Interviewer: The target is the heme-degrading monooxygenase HmoA from Streptosporangiales: MSVRMMLFSFVDPEREQEFEAAFSKVRERVATMPGHIRDELLRLEGVSGSYVLISEWEKREQFTEWLESPAHDSMTAEMRPYFVRPSEMRFYSLRVPSSRG

The starting binder is a nanobody: DVQLVESGGGLVNPGGSLRLSCAASGRTSDIYTTGWFRQAPGKEREFVVAINKHDFTMDAVSLEGRFTISRDNAKNTVYLQINSLRPEDTAVYYCASSIKKKFDSVYNPSYYDYWGQGTLVTVSS

Where do they meet?

Designer: All structures and outcomes here are computed, with nothing measured in a lab. Numbering runs sequentially along each chain, without an antibody scheme. The binder's CDR2 loop pairs backbone to backbone with target strand residues S87 and M89, and reaches helical H72 and D73. CDR3 meets the target's R60, T64, L67 and E68.

Interviewer: Substitutions are always in the binder, and their contact partners in the target. The first step is I to L at position 51, which rests against P86. Tell me if it compromises binding.

Designer: No, predicted binding is intact. Leucine also touches P86, apparently doing the same job. The starting design remains the reference, our best so far.

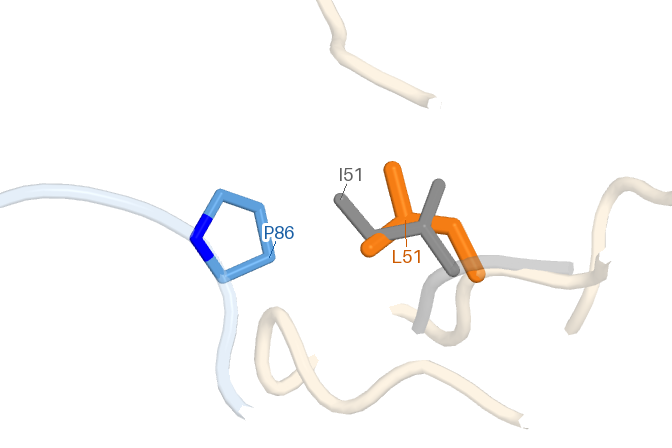
I to L at position 51 beside target P86, with the old side chain gray, the new orange and target residues blue. Only one of the repeated predictions is pictured each time, with dashes for its possible hydrogen bonds; the text follows the consensus of the predictions, so the two can differ.

Interviewer: Consider F to I at 56 with K to T at 101. F56 nestles among L7, L67, H72 and M89; K101 touches E68. Does this raise, lower or preserve binding?

Designer: It lowers predicted binding. I56 keeps only M89, and T101 just grazes E68. Lost packing is a plausible cause, though neither substitution is isolated.

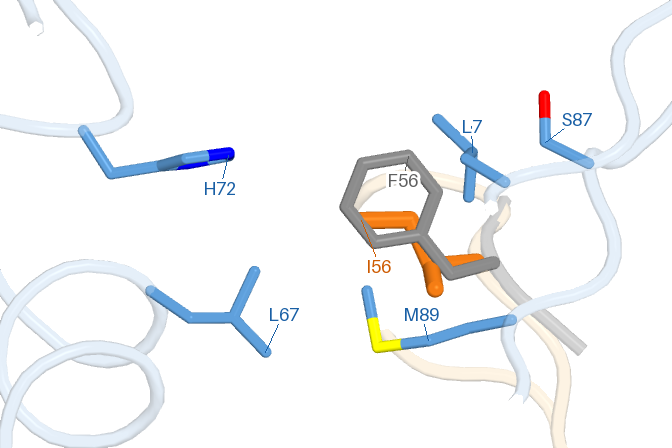
F to I at position 56, with target L7, L67, H72 and M89.

Interviewer: Claim: with I to K at 51, against P86, the variant and the reference bind about equally. True or false?

Designer: False; predicted binding is far worse. No reliable pose emerges, so I can only suspect that charge is unwelcome in this hydrophobic spot.

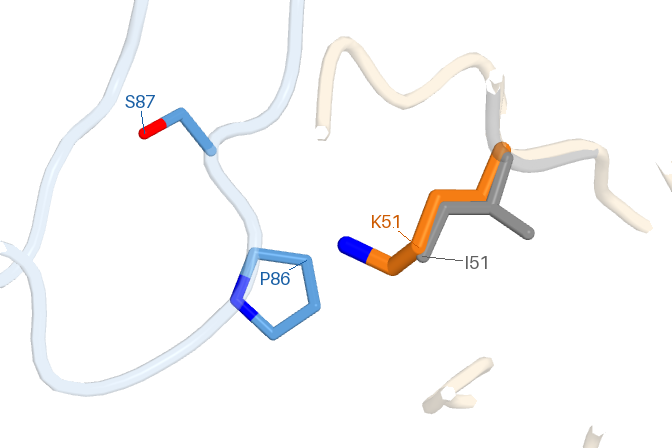
I to K at position 51, laid onto the earlier pose beside target P86 and S87.

Interviewer: T57 pairs with the backbone of S87 and M89, and adds a side-chain hydrogen bond to S87's backbone. Choose a label for T to I at 57: beneficial, detrimental or neutral.

Designer: Detrimental, as modelled. Isoleucine keeps the pairing and touches P86, which perhaps fails to repay the lost hydroxyl bond.

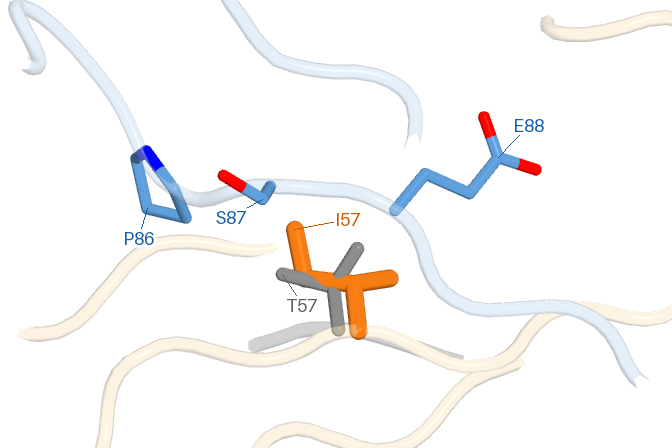
T to I at position 57, with target P86, S87 and E88.

Interviewer: F56 occupies the pocket around L67 and H72, while D59 lies against the similarly charged E88. Can F to Y at 56 with D to R at 59 be regarded as beneficial?

Designer: Yes, the predicted gain is large, and this becomes the reference. Y56 keeps the packing and hydrogen-bonds to H72. R59 forms a salt bridge with E88, despite target R90 nearby. Turning repulsion into attraction probably helps, but this step cannot divide the credit.

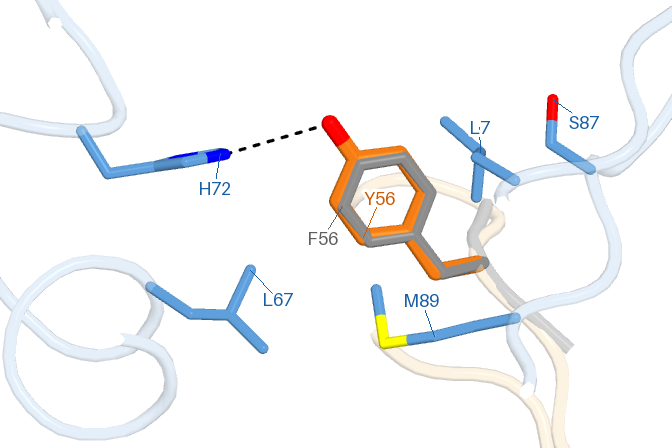
F to Y at position 56, with target L7, L67, H72 and M89.

Interviewer: K101 now only brushes E68. Would the binder bind better or worse after K to R at 101?

Designer: Better, by prediction, so R101 joins the reference. It hydrogen-bonds to the backbone of E68 and S69 and forms a salt bridge with D73. Arginine's broad, charged tip likely serves several partners at once. Binder H54 also gains a hydrogen bond to R80.

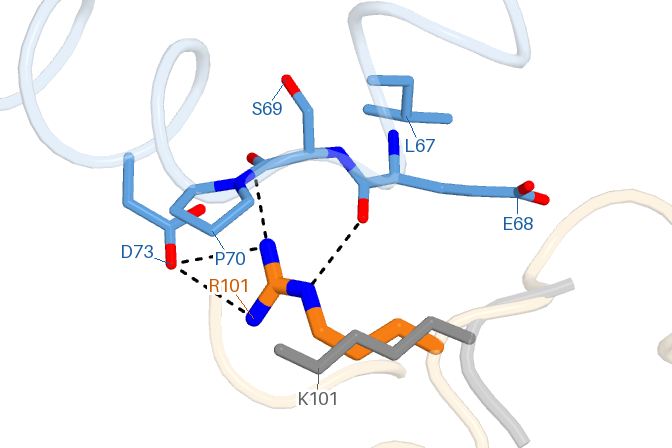
K to R at position 101, with target E68, S69 and D73.

Interviewer: Binder K53 and R101 both bridge to D73. Tell me if K to R at 53 with R to N at 101 compromises binding.

Designer: Yes, predicted binding suffers badly. R53 finds no stable partner, and N101 reaches only E68. Losing both salt bridges to D73 is the likely cost.

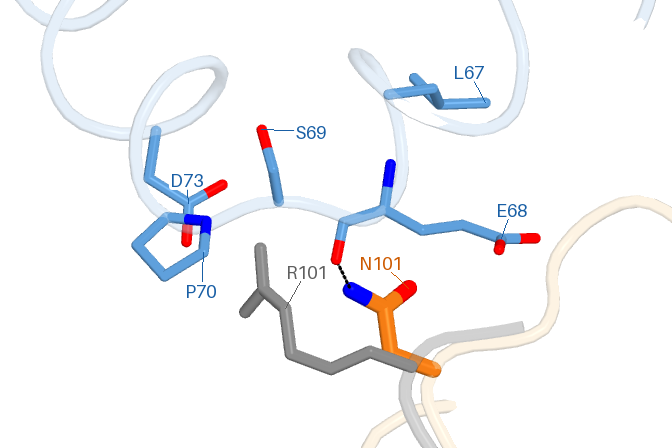
R to N at position 101, with target E68, S69 and D73.

Interviewer: Consider R to E at 101 alone, where arginine holds E68, S69 and D73. Is binding raised, lowered or preserved?

Designer: Sharply lowered, in the prediction. Glutamate hardly meets E68, and this acidic patch probably repels it.

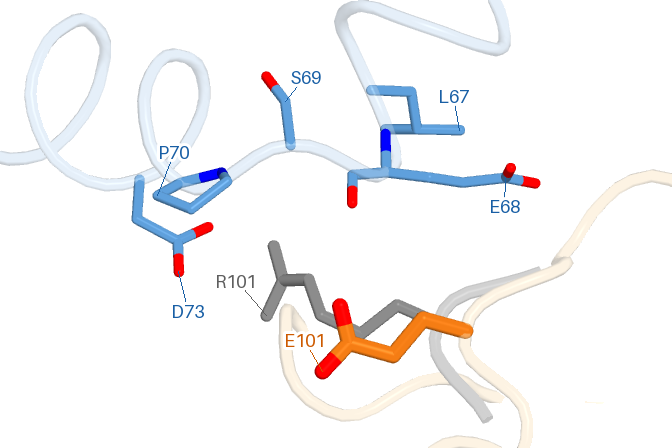
R to E at position 101, with target E68, S69 and D73.

Interviewer: Claim: T to N at 57, which pairs with S87 and M89, leaves binding about equal. True or false?

Designer: False; it is predicted to bind worse. Asparagine keeps the hydrogen bonds and adds contact with E88, so the contacts don't explain the loss.

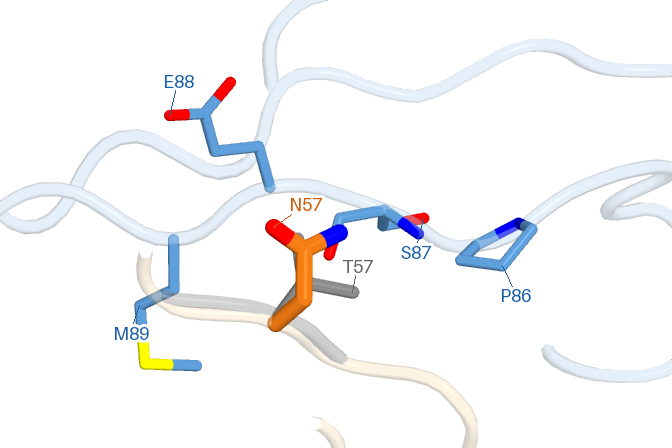
T to N at position 57, with target S87, E88 and M89.

Interviewer: M58 skims M89 and F91; R59 bridges to E88. Label M to F at 58 with R to T at 59: beneficial, detrimental or neutral?

Designer: Strongly detrimental, as computed. F58 leans on M89, and T59 hydrogen-bonds to E88. The lost salt bridge may matter, but other contacts shift too: binder Y56, for example, leaves L67.

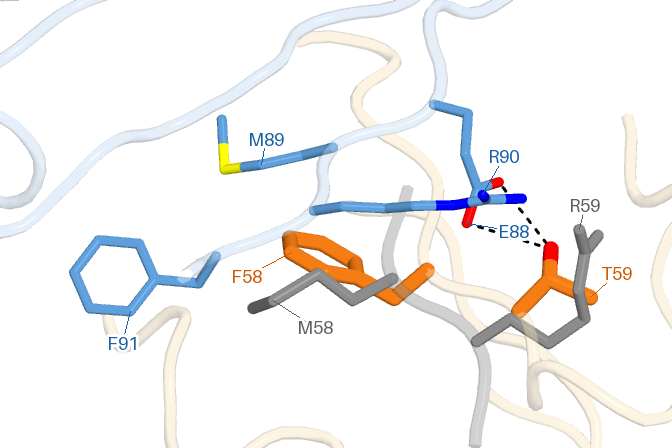
R to T at position 59 and M to F at 58, with target E88, M89, R90 and F91.

Interviewer: I51 touches P86, and T57 bonds to S87 and M89. Can I to V at 51 with T to D at 57 count as beneficial?

Designer: No, it is predicted to be detrimental. The shorter valine scarcely reaches P86. D57 keeps the pairing but loses the extra S87 bond and lies against acidic E88. Either could contribute.

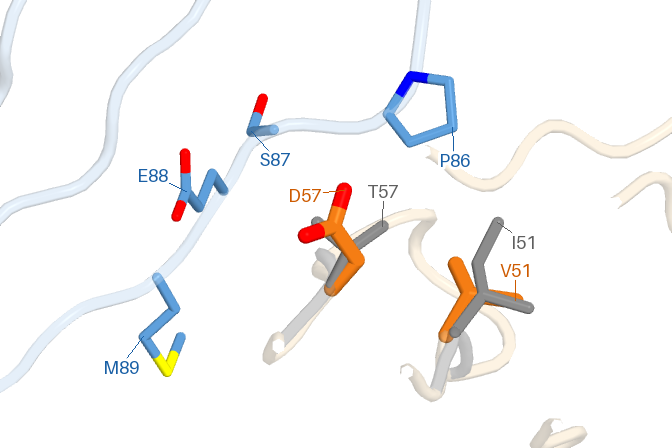
T to D at position 57 and I to V at 51, with target P86, S87, E88 and M89.

Interviewer: Y56 sits in its pocket, and R59 bridges to E88. Would binding be better or worse after Y to R at 56 with R to K at 59?

Designer: Far worse, the prediction says. K59 retains the bridge, while R56 keeps only L7, which points toward lost aromatic packing.

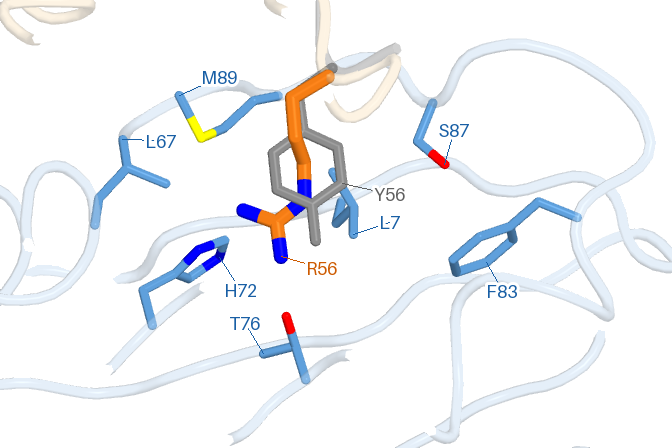
Y to R at position 56, with target L7, L67, H72 and M89.

Interviewer: T57 pairs with the strand; F103 touches L67 and M89 and makes a backbone hydrogen bond to E68. Tell me if T to F at 57 with F to W at 103 compromises binding.

Designer: It doesn't; predicted binding strengthens, and both enter the reference. F57 keeps the pairing and lies across P86, S87 and E88, perhaps covering enough surface to outweigh the lost hydroxyl. W103 retains L67 and E68 but loses M89. Their separate effects are unresolved.

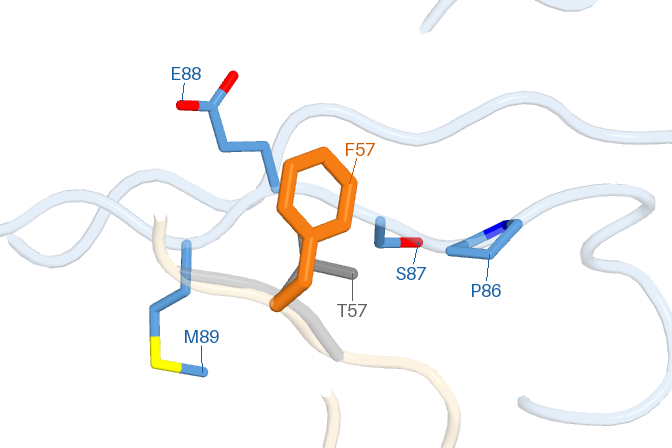
T to F at position 57, with target P86, S87, E88 and M89.

Interviewer: Consider Y to L at 56, in the pocket, with R to Q at 101, which holds E68, S69 and D73. Does binding rise, fall or hold?

Designer: It is expected to fall. L56 touches only L7, and Q101 merely grazes E68, so both sites probably lose grip.

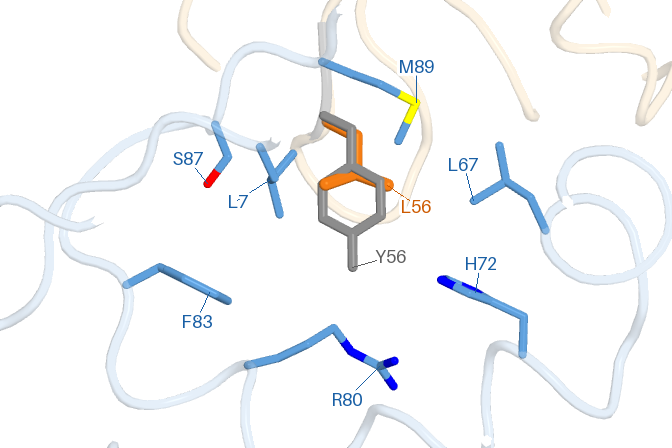
Y to L at position 56, with target L7, L67, H72 and M89.

Interviewer: F57 lies along the strand; D104 bridges to R60 and hydrogen-bonds to T64. Claim: F to P at 57 with D to E at 104 matches the reference. True or false?

Designer: False; computed binding is far worse, with no dependable pose. Proline lacks the backbone NH used in strand pairing, a plausible cause, though E104 may contribute.

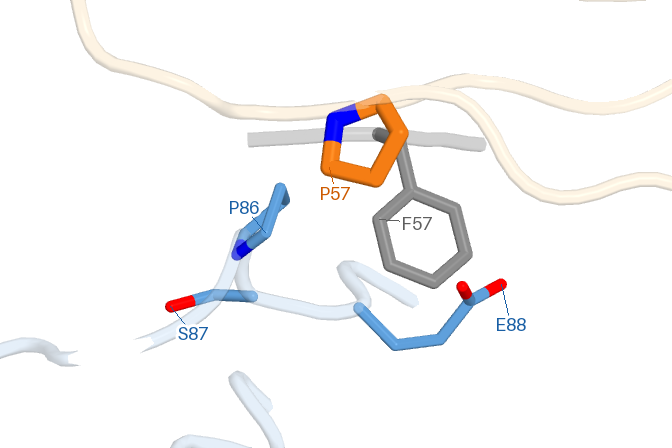
F to P at position 57, with target P86, S87 and E88.

Interviewer: Y56 contacts L7, L67, H72 and M89. Is Y to F at 56 beneficial, detrimental or neutral?

Designer: Neutral, as modelled, so the reference keeps Y56. Phenylalanine retains all those partners but H72. The hydroxyl seems dispensable, suggesting that R59 drove their earlier joint gain.

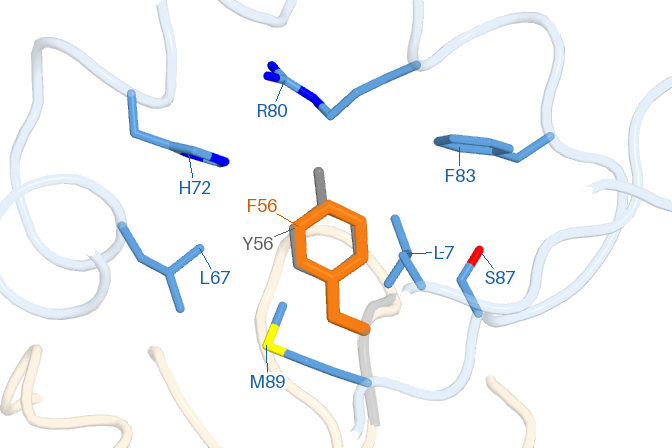
Y to F at position 56, with target L7, L67, H72 and M89.

Interviewer: F57 covers P86 through E88, and K102 brushes E68. Can F to T at 57 with K to R at 102 be considered beneficial?

Designer: No, predicted binding weakens. T57 regains its S87 bond but gives up the ring's packing, while R102 stays marginal. With W103 still present, this hints that F57 matters.

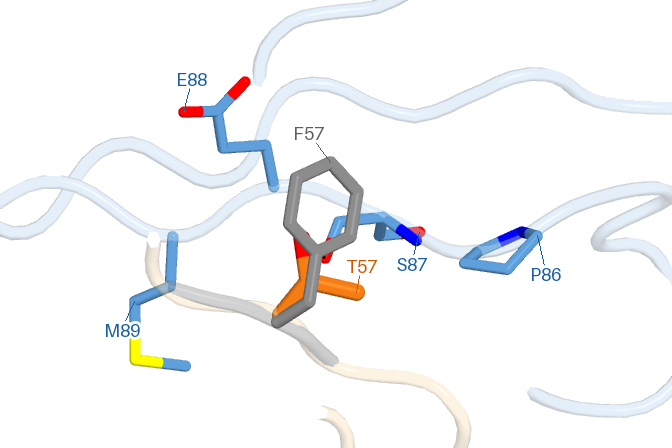
F to T at position 57, with target P86, S87, E88 and M89.

Interviewer: Would binding be better or worse after F to L at 57, on that same strand, with R to S at 101, the partner of E68, S69 and D73?

Designer: Far worse, by prediction. L57 keeps the pairing but stops packing against S87. S101 holds only E68, probably being too short to reach further, and has no charge for D73. The two effects can't be separated.

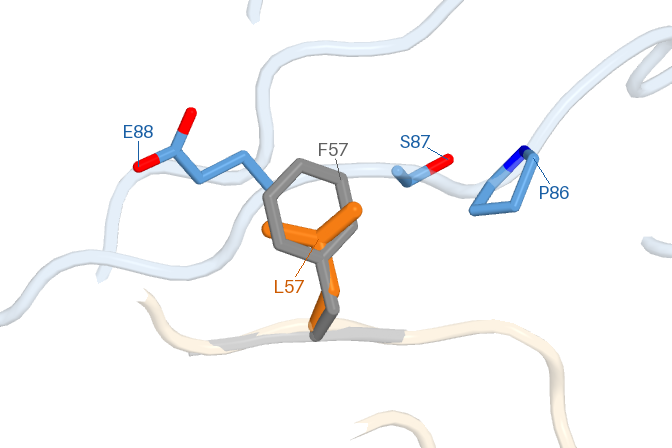
F to L at position 57, with target P86, S87 and E88.

Interviewer: Which design is best overall?

Designer: The one carrying Y56, F57, R59, R101 and W103, predicted to bind far better than the start, with a confidently modelled interface: DVQLVESGGGLVNPGGSLRLSCAASGRTSDIYTTGWFRQAPGKEREFVVAINKHDYFMRAVSLEGRFTISRDNAKNTVYLQINSLRPEDTAVYYCASSIKRKWDSVYNPSYYDYWGQGTLVTVSS

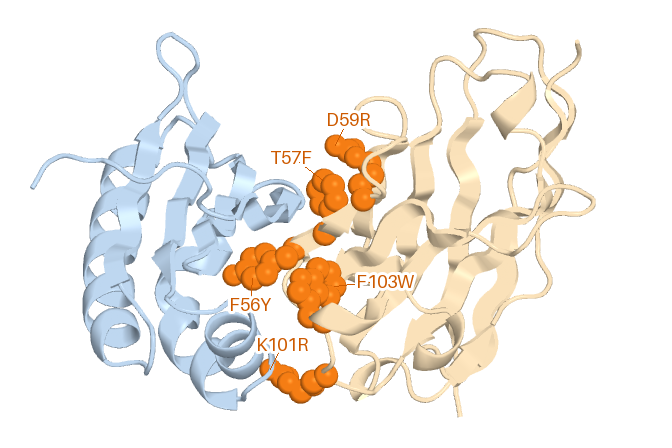
The final complex, with the target pale blue, the binder pale orange and side chains that differ from the start as orange spheres.

Interviewer: What does this target want from a binder?

Designer: The predictions favor CDR2 paired with the target strand, with isoleucine or leucine at 51, tyrosine or phenylalanine in the pocket at 56, and phenylalanine at 57, seen only alongside W103. They favor arginine at 59 for target E88, and at 101 for target D73 and the nearby backbone. Binder K53 and D104 supply further salt bridges, though neither is changed alone. The predictions argue against lysine at 51, isoleucine or asparagine at 57, and an acid at 101. Judging from paired substitutions, they also disfavor losing the ring at 56, proline at 57, and neutral residues at 59 or 101.